# A minibinder against a Pseudomonas Hpt domain

The binder covers a helical surface of an Hpt domain-containing protein from Pseudomonas, where nonpolar side chains lie among polar and acidic ones.

Target sequence: MTTAHLDPDVLATLRDIMGEDQFPVLVHTYLSDSEHRLALLLAATDARALRDAAHSFKGSSCNMGAAHLAQLCGELEHLPVEAPAQWVADLQAKIVVEFTAVREGFLAILDRSPPP

Starting binder, 93 residues: MFRRLKRRYKRLLRRLIRAGKEGGKSKKERYKEVYEILKEFREEVKEEIKEFKKEAKHMSPEEAKKEEKKLFQLIYNMFMEILDFLNEVLEED

Computed backbone of the complex, before any changes:
Amino acid sequence: MTTAHLDPDVLATLRDIMGEDQFPVLVHTYLSDSEHRLALLLAATDARALRDAAHSFKGSSCNMGAAHLAQLCGELEHLPVEAPAQWVADLQAKIVVEFTAVREGFLAILDRSPPP
Amino acid sequence: MFRRLKRRYKRLLRRLIRAGKEGGKSKKERYKEVYEILKEFREEVKEEIKEFKKEAKHMSPEEAKKEEKKLFQLIYNMFMEILDFLNEVLEED
């Protein structure tokens, strides 16, 4: 059974708040912002930079209905400073995979938008 | 640039923080207050975008694109902060 990567109730709420004209702007900005945050997360050379990137990505992903992505970011954020490098690498890889699915889900939603 | 939006947002943020702390109101009432603040912010965003489009006509295309990206990033960051408060209100109980 396939689990949705995006919470449809959260998305419905965001559409209601933003309106149809602003919702695509919100989504595109989230995706652009998330691509930058993912790049920072993957490039981080110290625990503070890693934690800061994960924390920010967690918050925005939760707000946009990407609960599993947010959970993975939270797990990375809360790793101890001395955690084995392999644990960090494993979570980073899971985050890349999950964000890819999240991005594809949002792009599919936007592609199905009604004409103005 | 975008000083009006930033100033208005700071006032909305103060209302948002106060709405989250009022213990005499039900969770539903606090949710409605945050939701109304978000609607007010959305209207401020629409006005700022409209004003930006007027100003952009006097910029080079490269400058306009750079400033537009800054504006949308600023708006996005503000929305995320408001949504953080909304989620906190829903989860505190």

The covered surface spans target T13 to D33 and target G59 to M64, and faces binder helices 2 and 3. All complexes here are modeled, and the binding outcomes are predicted from them rather than measured.

Each variant is made from the reference, the best design so far, and compared with it. Residues belong to the binder unless marked as the target's.

## The faces of helices 2 and 3

Is predicted binding lower or higher after Y76L/M80V? Y76 lies against target L26, T29, Y30 and D33, and M80 against target S60, N63 and M64.

Result: Much lower, so the starting design remains the reference. The binder cannot be placed reliably. Smaller side chains probably leave this surface underfilled, though their separate effects are unknown.

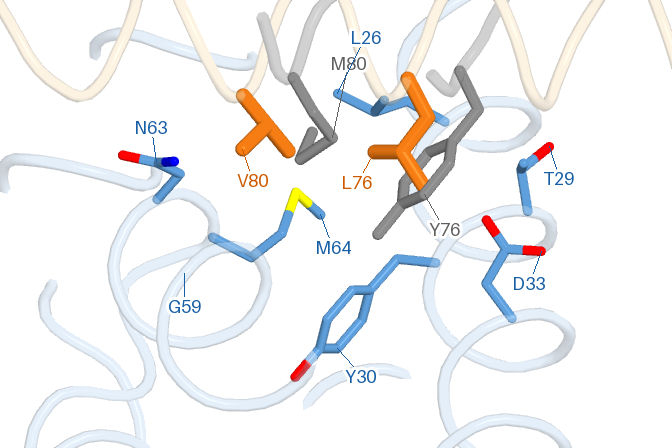
Y76L/M80V near target L26, Y30, N63 and M64, with old side chains gray, new ones orange and target residues blue. Here and below, any dashes link polar atoms that lie close in one sampled model; the text goes by what most predictions agree on, which may be fewer bonds.

Should Y35I/K69I/D84H be considered a gain-of-binding variant? Y35 hydrogen-bonds to target D16 and touches target I17, K69 has no steady partner, and D84 hydrogen-bonds to target N63.

Result: No, it is predicted to lose binding and is dropped. Its bound position is uncertain. Isoleucine cannot supply tyrosine's hydrogen bond, and histidine may replace aspartate poorly.

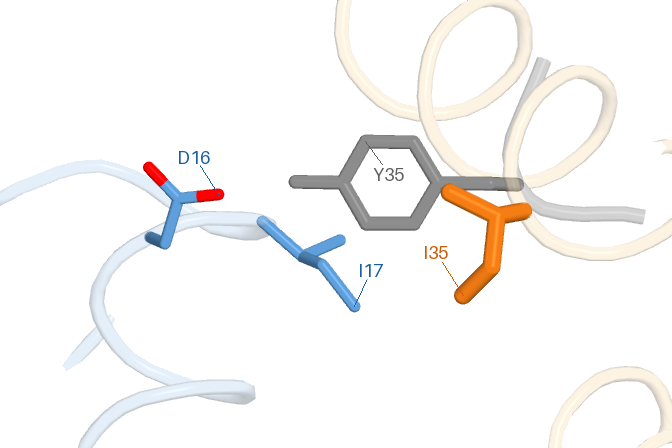
Y35I beside target D16 and I17.

Does R42Y/F79L lose or gain predicted affinity? R42 rests on target I17 and hydrogen-bonds to its backbone, while F79 touches target M18.

Result: Neither, and the reference stands. Y42 contacts target I17 and M18, and L79 meets target M18 and L26. New nonpolar contact may offset the lost hydrogen bond.

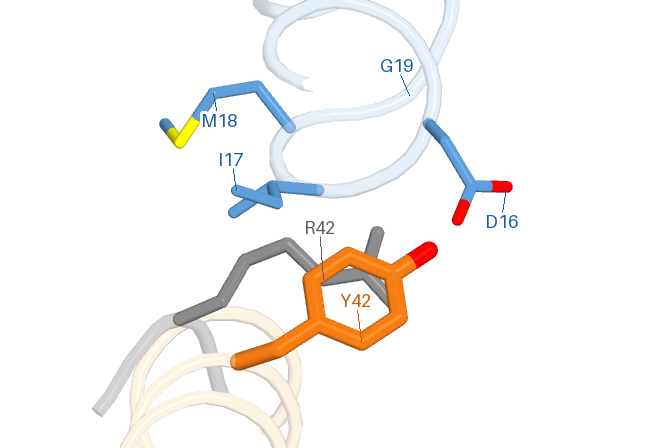
R42Y beside target D16, I17, M18 and G19.

## Around target N63

What is the binding outcome of F2H/E36R/N87R? Only N87 has a steady partner, hydrogen-bonding to target N63.

Result: Predicted binding improves, and this becomes the reference. R87 keeps the hydrogen bond and reaches target C62, while K39 gains a salt bridge to target D16. H2 and R36 make no steady contact. Arginine's length may help at position 87, but indirect effects of the other substitutions cannot be excluded.

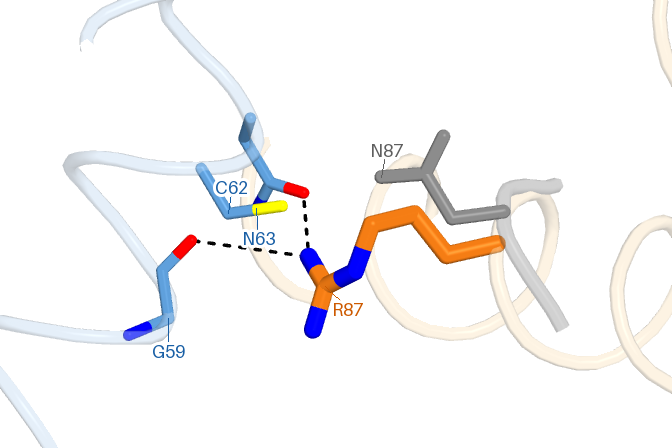
N87R beside target G59, C62 and N63.

Is predicted binding lower or higher after Y31L/D84H/R87I? Y31 grazes target T13, D84 and R87 hydrogen-bond to target N63, and R87 also touches target C62.

Result: Far lower, and the variant is discarded. No dependable complex emerges. Replacing both polar side chains at target N63 is a plausible cause. D84H has now appeared in two losing variants, though never alone.

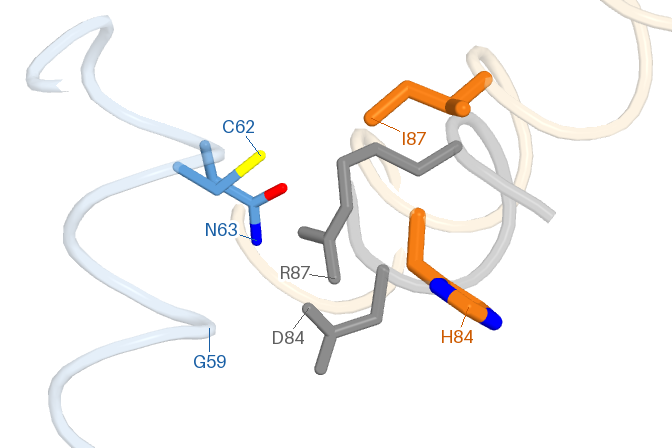
R87I/D84H near target G59, C62 and N63.

## The aromatic positions and the rim

Does Y76F/F79L count as a gain-of-binding variant? Y76 covers target L26, T29, Y30 and D33, and F79 meets target M18.

Result: No, the predicted effect is neutral and the reference stays. F76 keeps the same partners and L79 touches target M18 and L26, while M80 loses target M64. The ring at position 76 seems to matter more than its hydroxyl.

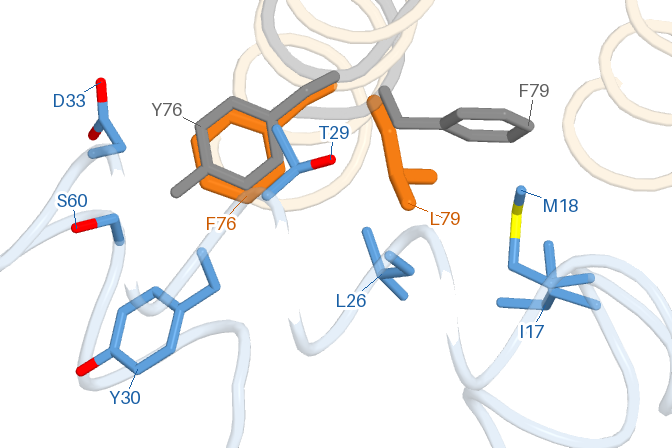
Y76F/F79L near target M18, L26, T29, Y30 and D33.

Does Y35F/K39I lose or gain affinity relative to the reference? Y35 touches target I17 and hydrogen-bonds to target D16, with which K39 forms a salt bridge.

Result: It loses predicted affinity and is set aside. F35 still touches target I17, but I39 has no steady contact. Target D16 loses both polar partners, which likely explains the decline.

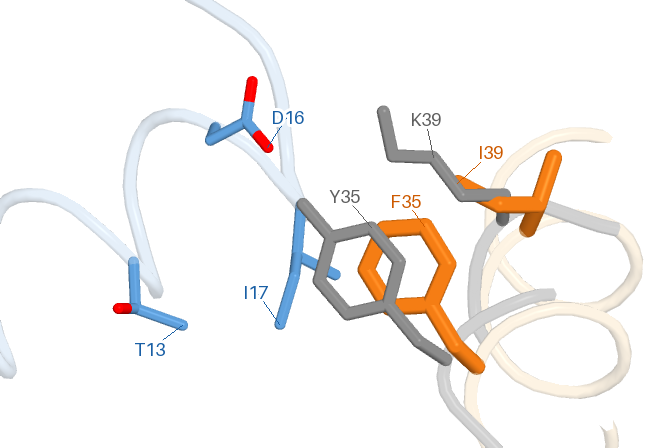
Y35F/K39I beside target T13, D16 and I17.

How does F72N affect binding? F72, on helix 3, rests against target V25.

Result: Modeled binding improves, making this the reference. N72 still touches target V25. Elsewhere, R42 gains a salt bridge to target D21 and I49 contacts target Q22, while K39 loses its bridge to target D16. A smaller, polar residue may let the helices settle differently, but the local contact does not explain the gain.

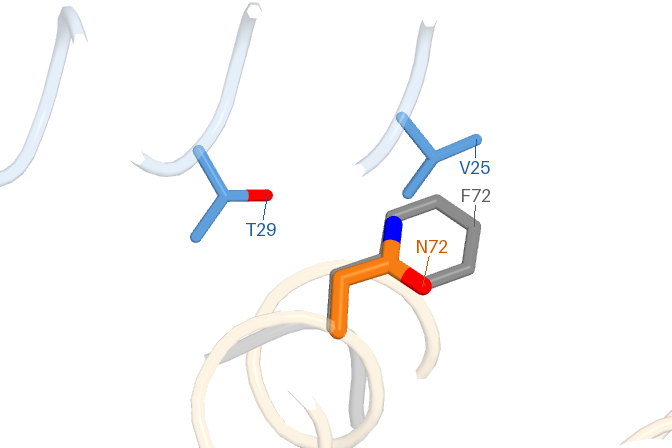
F72N beside target V25 and T29.

Is predicted binding lower or higher after I49V? I49, on helix 2, leans on target Q22.

Result: Essentially the same, so I49 stays. V49 only brushes target Q22, which V45 now contacts. R87 gains a hydrogen bond to the backbone of target G59, while R42 loses its polar links to target M18 and D21. These shifts may cancel out.

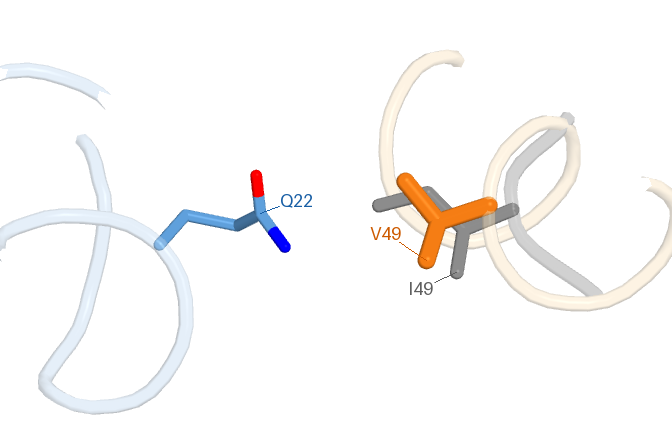
I49V beside target Q22.

## Along helix 3

Should Q73S/Y76T/R87F be considered a gain-of-binding variant? Q73 skims target T29 and D33, Y76 covers the patch around target Y30, and R87 engages target C62 and N63.

Result: No, predicted binding falls sharply and the reference holds. The model finds no convincing placement. Threonine probably cannot fill the ring's space, and phenylalanine's side chain cannot replace the hydrogen bond to target N63.

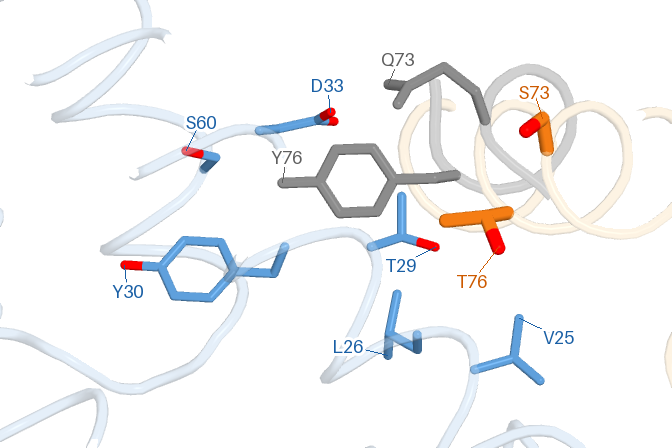
Y76T/Q73S near target L26, T29, Y30 and D33.

Is Q73N/F79I/R87Q expected to lose or gain affinity? Q73 grazes target T29 and D33, F79 now contacts target L14, I17, M18 and L26, and R87 engages target C62 and N63.

Result: Neither, and it is not carried forward. N73 brushes target T29, I79 keeps only target M18, and Q87 only target C62. A restored salt bridge from K39 to target D16 and a hydrogen bond from Y76 to target D33 may compensate.

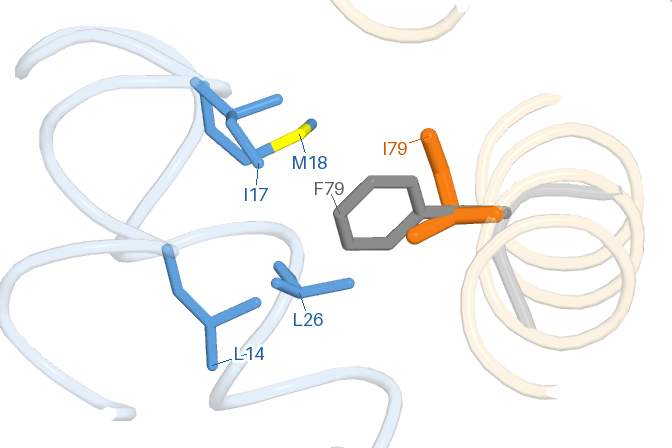
F79I near target L14, I17, M18 and L26.

What is the binding outcome of L83S? L83 sits against target N63.

Result: Predicted binding is impaired, so leucine stays. S83 still touches target N63, but F79 loses target I17. R42 trades its polar links to target M18 and D21 for the backbone of target D16, and K39 regains its salt bridge. Small, polar serine probably supports the surrounding packing less well.

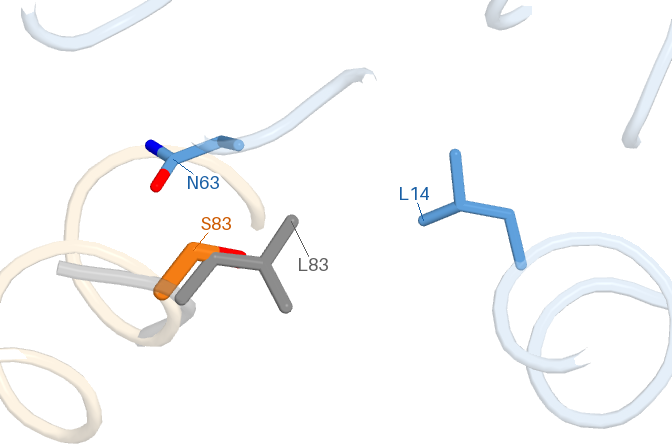
L83S near target L14 and N63.

Is predicted binding lower or higher after I82L/E92N? Neither helix 3 residue steadily touches the target.

Result: Higher, and this becomes the reference. L82 and N92 also lack steady contacts, but L83 reaches target L14 and K39 bridges to target D16. The benefit is presumably indirect, perhaps through altered packing within the binder.

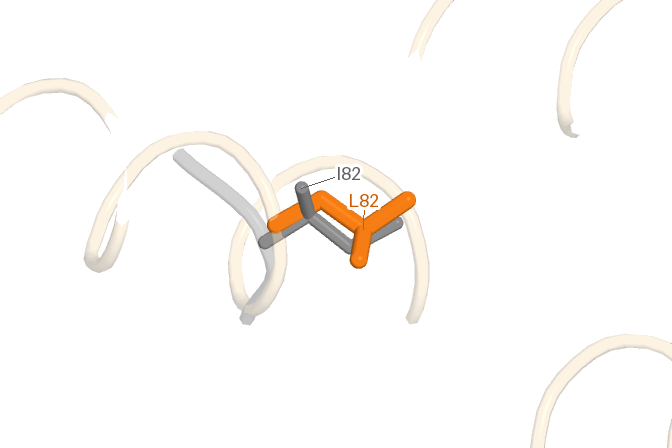
I82L, with no target residue close enough to be drawn.

## Around target M18, Q22 and L26

Is E22D/R42G/Y76F a gain-of-binding variant? E22 lies in a loop without steady target contact, R42 now rests on target M18, and Y76 covers target L26, T29, Y30 and D33.

Result: Yes, it gains predicted binding and becomes the reference. F76 keeps those partners, D22 has none, and G42 grazes target I17. F41 and V45 now meet target M18 and Y35 reaches target T13, although L83 loses target L14. Removing arginine's bulk may let helix 2 sit closer, but no variant isolates that substitution.

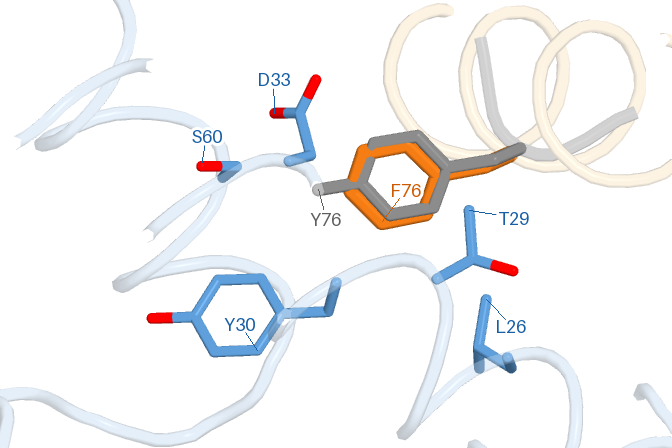
Y76F near target L26, T29, Y30 and D33.

Does F76Q/F79Y/L83I lose or gain affinity? F76 covers the patch around target Y30, F79 contacts target L14, I17, M18 and L26, and L83 touches target N63.

Result: Predicted affinity drops steeply, and the reference is kept. There is no reliable bound arrangement to inspect. Burying an amide and a hydroxyl against largely nonpolar surface is probably costly, and isoleucine's branching may also fit poorly.

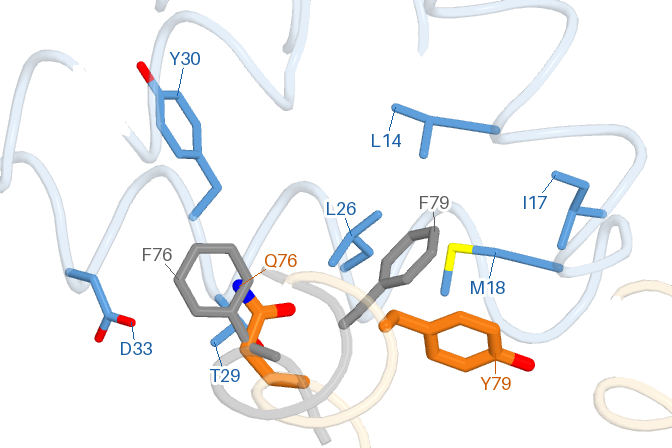
F76Q/F79Y near target L14, I17, M18, L26 and Y30.

How does I49V/K53R affect binding? I49 contacts target Q22, while K53, a turn further along helix 2, has no steady partner.

Result: Predicted binding is about unchanged, and the reference stands. Both new residues only skim target Q22, and F41 loses target M18. This rim appears to tolerate conservative substitutions.

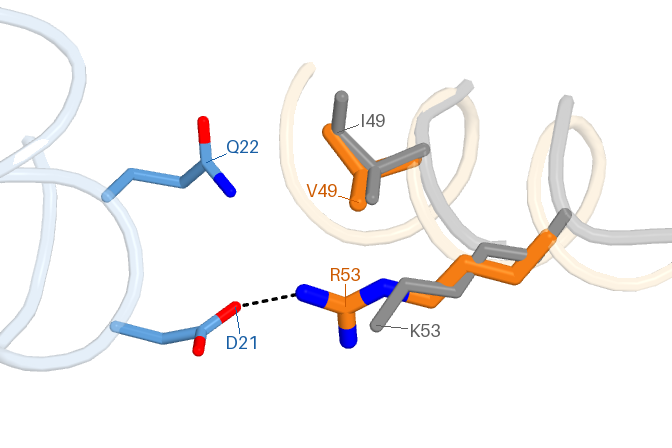
I49V/K53R beside target D21 and Q22.

## The whole interface

The best design carries F2H/E22D/E36R/R42G/F72N/Y76F/I82L/N87R/E92N and is predicted to bind far better than the start.

Final sequence: MHRRLKRRYKRLLRRLIRAGKDGGKSKKERYKEVYRILKEFGEEVKEEIKEFKKEAKHMSPEEAKKEEKKLNQLIFNMFMELLDFLREVLEND

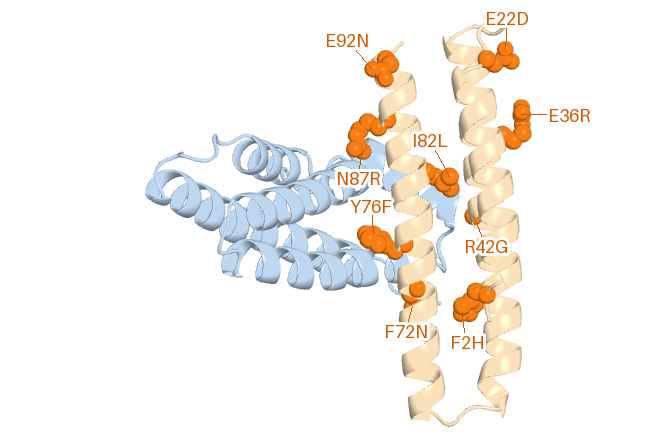
The final complex, with the target pale blue, the binder pale orange and side chains that differ from the start as orange spheres.

The predictions favor a nonpolar center on helix 3: an aromatic ring at position 76 against target L26 and Y30, a hydrophobic residue at 79 against target M18, and M80 and L83 beside target N63. Position 79 accepts phenylalanine, leucine or isoleucine in the combinations tried.

Around that center, they favor polar partners: Y35 and K39 for target D16, and D84 and R87 for target N63, although a variant with glutamine at 87 holds level. Asparagine is preferred to phenylalanine at 72, and glycine at 42 may make room for packing on target M18.

They argue against small or nonaromatic residues at 76, serine at 83, and stripping target D16 or N63 of polar partners. Of these warnings, only the one at 83 rests on a single substitution.